Side-chain recognition between a minibinder and a bacterial four-helix bundle

The target was a bacterial four-helix bundle protein, or possibly one domain of it.

Target sequence: MSEKENNRENNQKKFDLQDRLIDYAVRIIKVAEQLPETKAGKHISSQILKSGTSPAPNYGEAQSAESRADFIHKLKIALKELRETEVWLKIIVKAKLIQPSSKLSPLLKETDELISILFKSIDTAKKKNER

Starting binder, 65 residues: MESDKEQLIFDRVFLQVFSGASLEEAFELIWSQLRKRGDKSFTEEKLRAIVKEVENDPDIKKHRQ

The predicted pose of the binder on its target:
Amino acid sequence: MSEKENNRENNQKKFDLQDRLIDYAVRIIKVAEQLPETKAGKHISSQILKSGTSPAPNYGEAQSAESRADFIHKLKIALKELRETEVWLKIIVKAKLIQPSSKLSPLLKETDELISILFKSIDTAKKKNER
Amino acid sequence: MESDKEQLIFDRVFLQVFSGASLEEAFELIWSQLRKRGDKSFTEEKLRAIVKEVENDPDIKKHRQ
């Protein structure tokens, strides 16, 4: 039986949301590179590169925040950029700019998961503030 | 009645655990970040107490099941 050995935790294999967001940004760059060289493809490529790569550095600034207000603010910026990126991905799907459209399903799912994670963390931070 | 800084550290640990880190991974990441910044306002024991509060948070318990 070969359970995939997982495991030897080492260090750079530990979970880190910063790395997850950097990986997300790389996946967005790959999507932008696959868009057609048309006016619409170039426009959307420029927009999604900005919105899809900014969550990682905004989360990095949240990790350095010295107040809860600054932490929440930086997470809200990252969340807003993820929501914008989701819209661009949906536009790419509906306009059939990358085919087959199912190639984007994993990235759309990851986008939705990241939105949920950031939303819950902001919500929890606001709730502890309300006593 | 936690201080604002304690609440901030709680929120940072919460985010790591809710996004998939183990409790020990979250501790090590936050401890390493505090040490890299020269922030000596938290002892190891205090950070472990905060991680324990996150472990006991109802949303974390539900998420980790």

The site was a mostly helical surface, where target residues L17, Y59, F71, L75 and I117 formed a largely hydrophobic patch. Around it lay target F15, the stretch from A62 to R68, and a helical face running from K120 to K128. The binder laid its first helix across this surface.

All structures and outcomes were computed rather than measured, each effect coming from a comparison of predicted complexes.

Step 1. F14D replaced a first-helix phenylalanine that lay against target K120 and T124. The F14D form was predicted to grip the target less tightly than the starting design, which remained the current lead. The variant could not be placed on the target with confidence. A short, charged side chain probably made a poor cover for the nonpolar parts of these residues, despite the lysine's opposite charge.

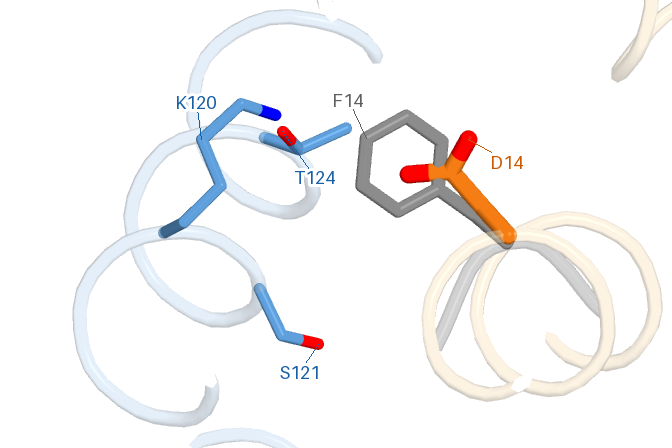
F14D beside target K120, S121 and T124, with the old side chain in gray, the new one in orange and target residues in blue. Each close-up shows one of several predicted models, with close polar atoms joined by dashes; the description keeps to bonds found in a majority of the models.

Step 2. L15F/E28D altered a first-helix leucine nestled among target L17, Y59, F71, L75 and S121, and a second-helix glutamate with no lasting target contact. As a result of the pair, predicted affinity fell sharply. No reliable binding arrangement emerged. A rigid ring may have been too large for the leucine's pocket, although the two changes were not tested separately.

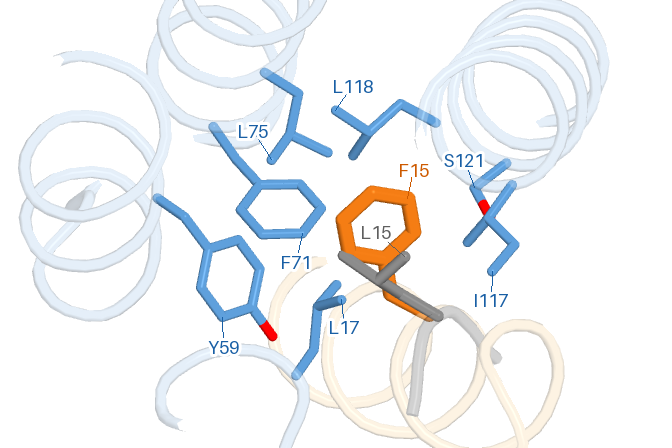
L15F among target L17, Y59, F71, L75 and S121.

Step 3. L23F changed a second-helix leucine that made no consistent contact with the target. The variant was expected to bind about as well as the current lead and was not kept. The phenylalanine also stayed clear of the target, so its larger surface presumably had nothing to add.

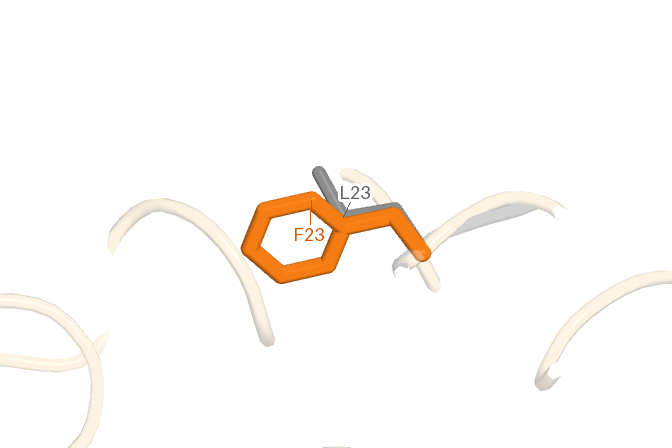
L23F, with no target residue near enough to be drawn.

Step 4. E25I replaced a second-helix glutamate that rested on target F15. With this change, the binder was modelled to hold the target just as the current lead did. The isoleucine only grazed target Q12 and F15, apparently burying too little surface for its hydrophobicity to count.

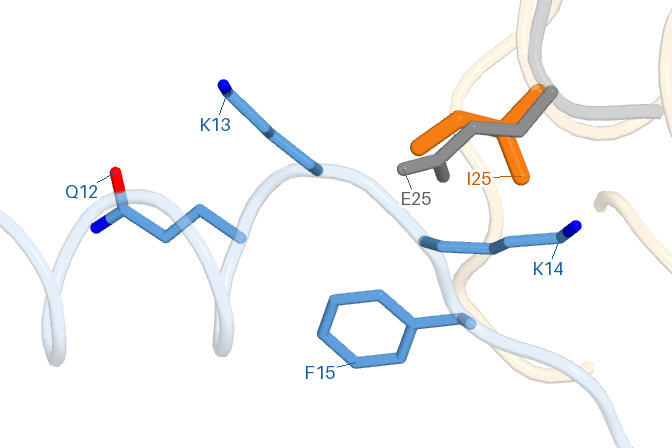
E25I near target Q12, K13, K14 and F15.

Step 5. G20V added a side chain in the loop after the first helix, where the glycine had brushed target F15. Against the current lead, G20V lost on predicted binding. The valine met target D16, while binder L8 lost contact with target R68. Glycine tolerates backbone angles and close quarters that other residues do not, and this turn may have depended on that.

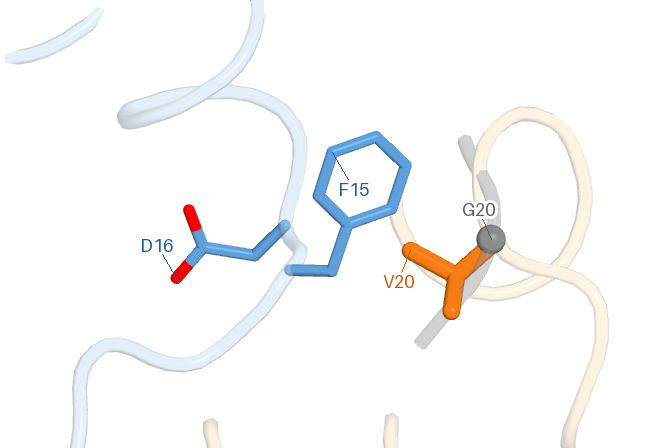
G20V next to target F15 and D16.

Step 6. I9A/F18Y changed two first-helix residues: an isoleucine without regular target contact and a phenylalanine lying on target I117 and K120. This form was predicted to grip the target more tightly and became the current lead. A9 stayed out of contact, Y18 kept both partners, and binder R12 gained hydrogen bonds to the backbone of target A62 and A65. The helix may have settled into a better position, but neither change could be credited alone.

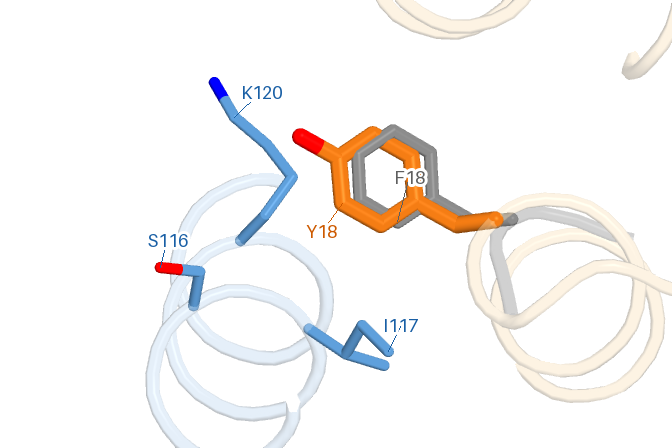
F18Y against target S116, I117 and K120.

Step 7. E25D shortened the second-helix glutamate, which in the current lead touched target K14. Predicted affinity held, and the change was not adopted. The aspartate kept the same contact. Together with E25I, this suggested a peripheral position with little preference for length or charge.

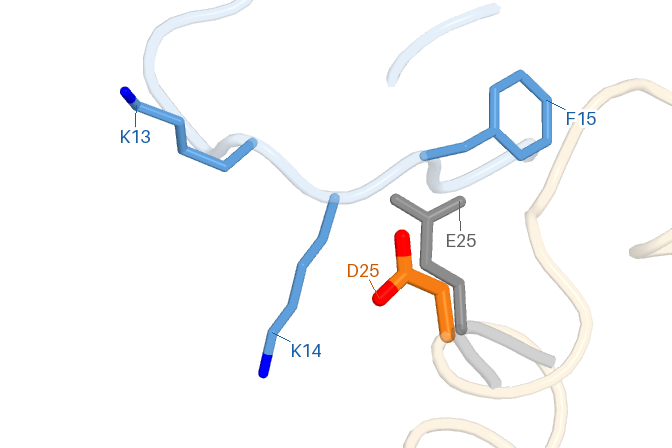
E25D near target K13, K14 and F15.

Step 8. Q7R/L29Y replaced a first-helix glutamine that packed against and hydrogen-bonded to target R68, and a second-helix leucine touching target D16. The variant was expected to bind about as avidly as the current lead, which stayed in place. R7 still lay against target R68 but brought two positive charges together, while Y29 hydrogen-bonded to target Q63. Binder L15 gained contact with target F71, and binder R12 lost its bond to target A62. Gains and losses may have cancelled, or each may have been small.

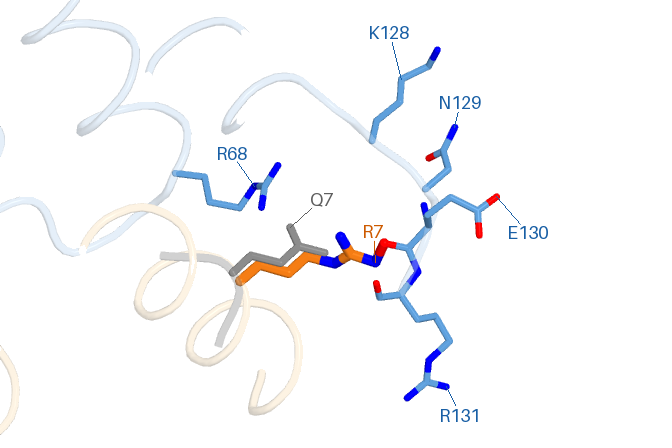
Q7R near target R68, K128 and N129.

Step 9. L15I exchanged the leucine lying among target L17, Y59, L75 and S121 for its isomer. In the prediction, this binder held the target far more tightly, and it became the current lead. The isoleucine kept all four partners and added target I117. Binder Q16 gained a hydrogen bond to target D16, although binder R12 slipped off target F71. Since size and hydrophobicity were essentially unchanged, shape was the likely cause: branching nearer the backbone appeared to suit this pocket.

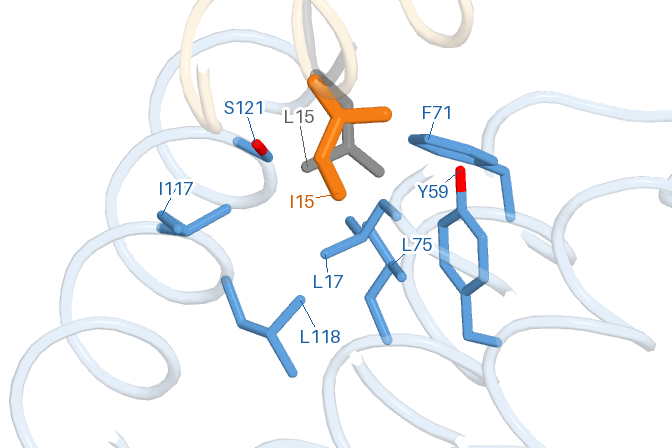
L15I among target L17, Y59, L75, I117 and S121.

Step 10. G20L put leucine in place of the loop glycine that skimmed target F15. Against the current lead, it lost on predicted binding by a wide margin. The leucine did rest on target F15, and new contacts appeared elsewhere, including a salt bridge from binder D57 to target K120. However, binder R12 lost its bond to target A62, binder Q16 its bond to target D16, and binder F14 its contact with target S121. As with valine, a bulky residue in this turn seemed to disturb the seating of the helix.

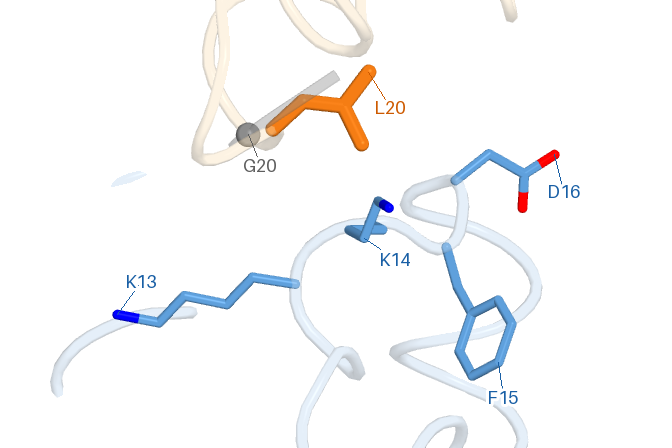
G20L next to target K14, F15 and D16.

Step 11. D11W replaced a first-helix aspartate that formed a salt bridge with target R68 and touched target F71 and A125. The D11W form was predicted to grip the target far less tightly. The tryptophan contacted all three residues, but the salt bridge was gone, and binder Q7 and L8 no longer packed against target R68. Lost charge pairing, crowding by the large ring, or both could have been responsible.

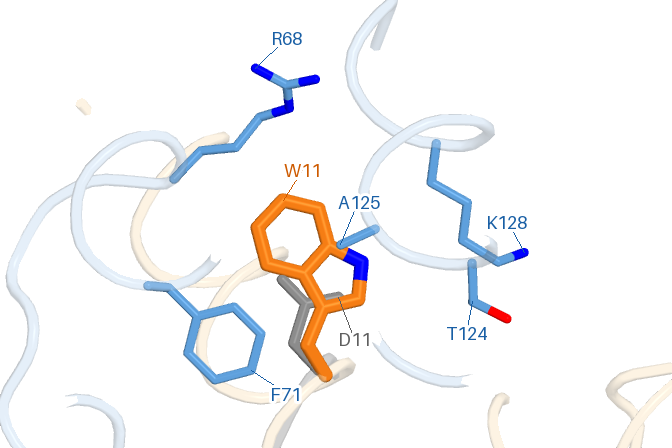
D11W beside target R68, F71 and A125.

Step 12. F14Y added a hydroxyl to the ring lying on target K120, S121 and T124. Computed affinity was essentially unchanged, and the current lead stood. The tyrosine hydrogen-bonded to target T124 but lost contact with target S121. A hydrogen bond that replaces bonds to water often yields little, so nonpolar coverage probably mattered more here.

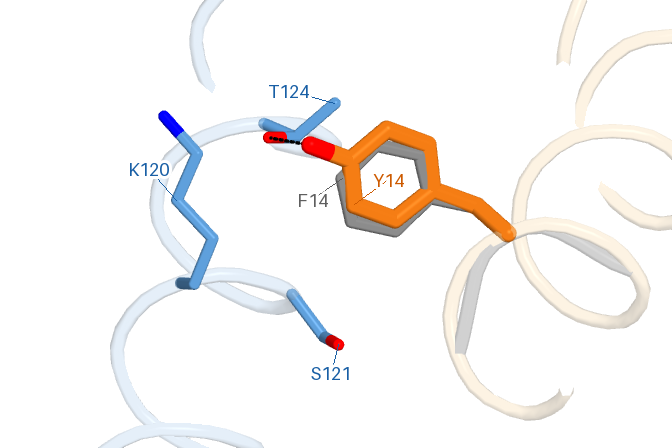
F14Y beside target K120, S121 and T124.

Step 13. F14I put a branched aliphatic side chain in place of the same ring on target K120, S121 and T124. The variant was predicted to bind more avidly and became the current lead. The isoleucine left target K120 and sat against target S121, T124 and A125. Binder D4 gained contacts with target S67 and R68, including a hydrogen bond to the arginine's backbone, while binder L8, D11 and I15 each lost a contact. Set beside aspartate and tyrosine, this suggested that a compact nonpolar group best matched these small target residues.

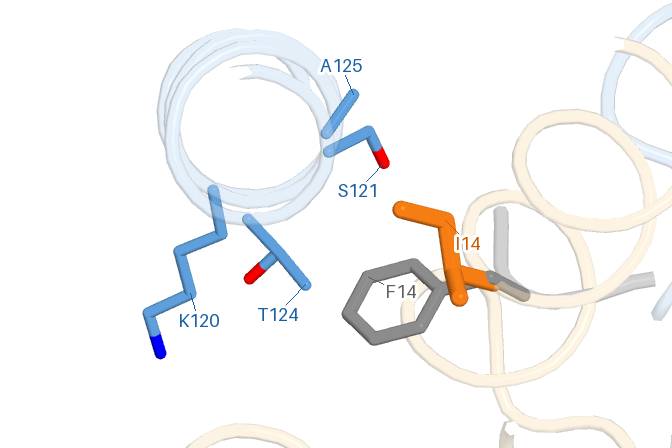
F14I beside target K120, S121, T124 and A125.

Step 14. D11G removed the side chain that formed the salt bridge with target R68 and lay against target F71. This binder was modelled to hold the target about as firmly as the current lead and was not carried forward. The glycine scarcely reached target F71, but binder Q7 gained a hydrogen bond to target N129, and binder R37 one to the backbone of target Q63. The salt bridge thus appeared dispensable or replaceable, making bulk the likelier explanation for D11W.

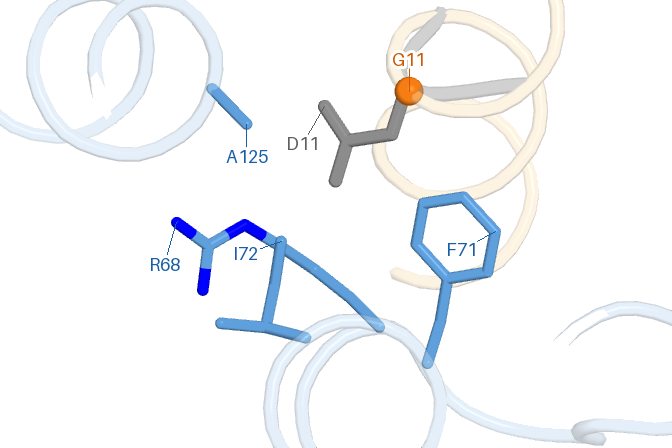
D11G near target R68, F71, I72 and A125.

Step 15. Q33N shortened a second-helix glutamine that by then only brushed target Q63. Against the current lead, it tied on predicted binding and was set aside. The asparagine made no lasting target contact, and binder D4 lost touch with target S67. The glutamine's glancing contact had probably contributed little.

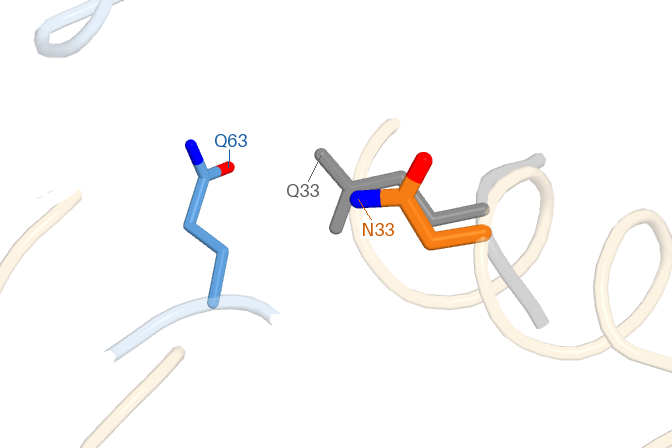
Q33N near target Q63.

Step 16. Q7E placed a negative charge where the glutamine lay against target R68. The Q7E form was predicted to grip the target just as tightly, leaving the current lead unchanged. The glutamate formed a salt bridge with target R68, while binder D4 ceased packing on that arginine. With the earlier tie for Q7R/L29Y, this suggested that charge mattered little here, perhaps because water screened it.

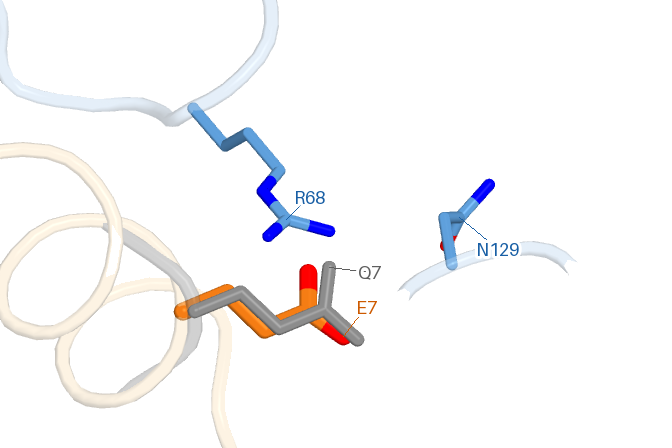
Q7E near target R68 and N129.

Step 17. S19W enlarged a serine at the end of the first helix that lightly touched target F15, L17, R20 and I117. As a result, predicted affinity decreased. The tryptophan pressed on all four and on target D16, but binder I15 lost target L17 and S121 while gaining target F71. The ring probably won its own contacts by displacing the isoleucine within its pocket.

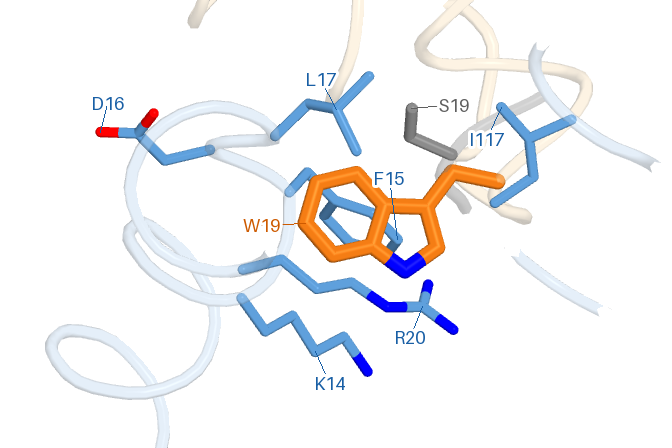
S19W among target F15, D16, L17, R20 and I117.

The best design overall was the one from step 13. It carried I9A/F14I/L15I/F18Y and was predicted to bind far better than the starting design, with a confidently modelled interface.

Final binder: MESDKEQLAFDRVIIQVYSGASLEEAFELIWSQLRKRGDKSFTEEKLRAIVKEVENDPDIKKHRQ

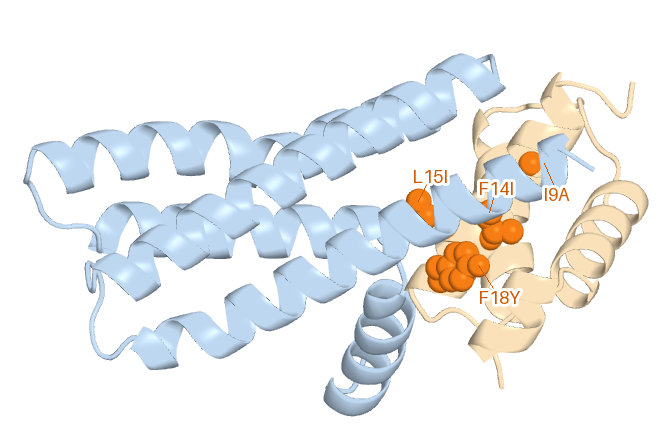
The final complex, with the target in pale blue, the binder in pale orange and the side chains that differed from the start as orange spheres.

For this target, the predictions favored an interface carried by the binder's first helix, with compact, branched hydrophobic residues at its center: I15 against target L17, Y59, L75 and S121, and I14 against target S121, T124 and A125. Binder L8 covered target R68 and F71, and binder Y18, introduced only together with I9A, lay on target I117 and K120 and hydrogen-bonded to target T124. Binder D4 and R12 bonded to the target backbone and binder Q16 to target Y59, though these three were never varied.

The predictions also favored small residues at binder positions 11 and 19 and glycine at 20, and tolerated the changes tried at 7, 23, 25, 29 and 33. They argued against tryptophan at 11 or 19, valine or leucine at 20, aspartate at 14 and probably phenylalanine at 15. Predicted binding responded more to a close fit at the center than to added bulk or an extra salt bridge at the edge.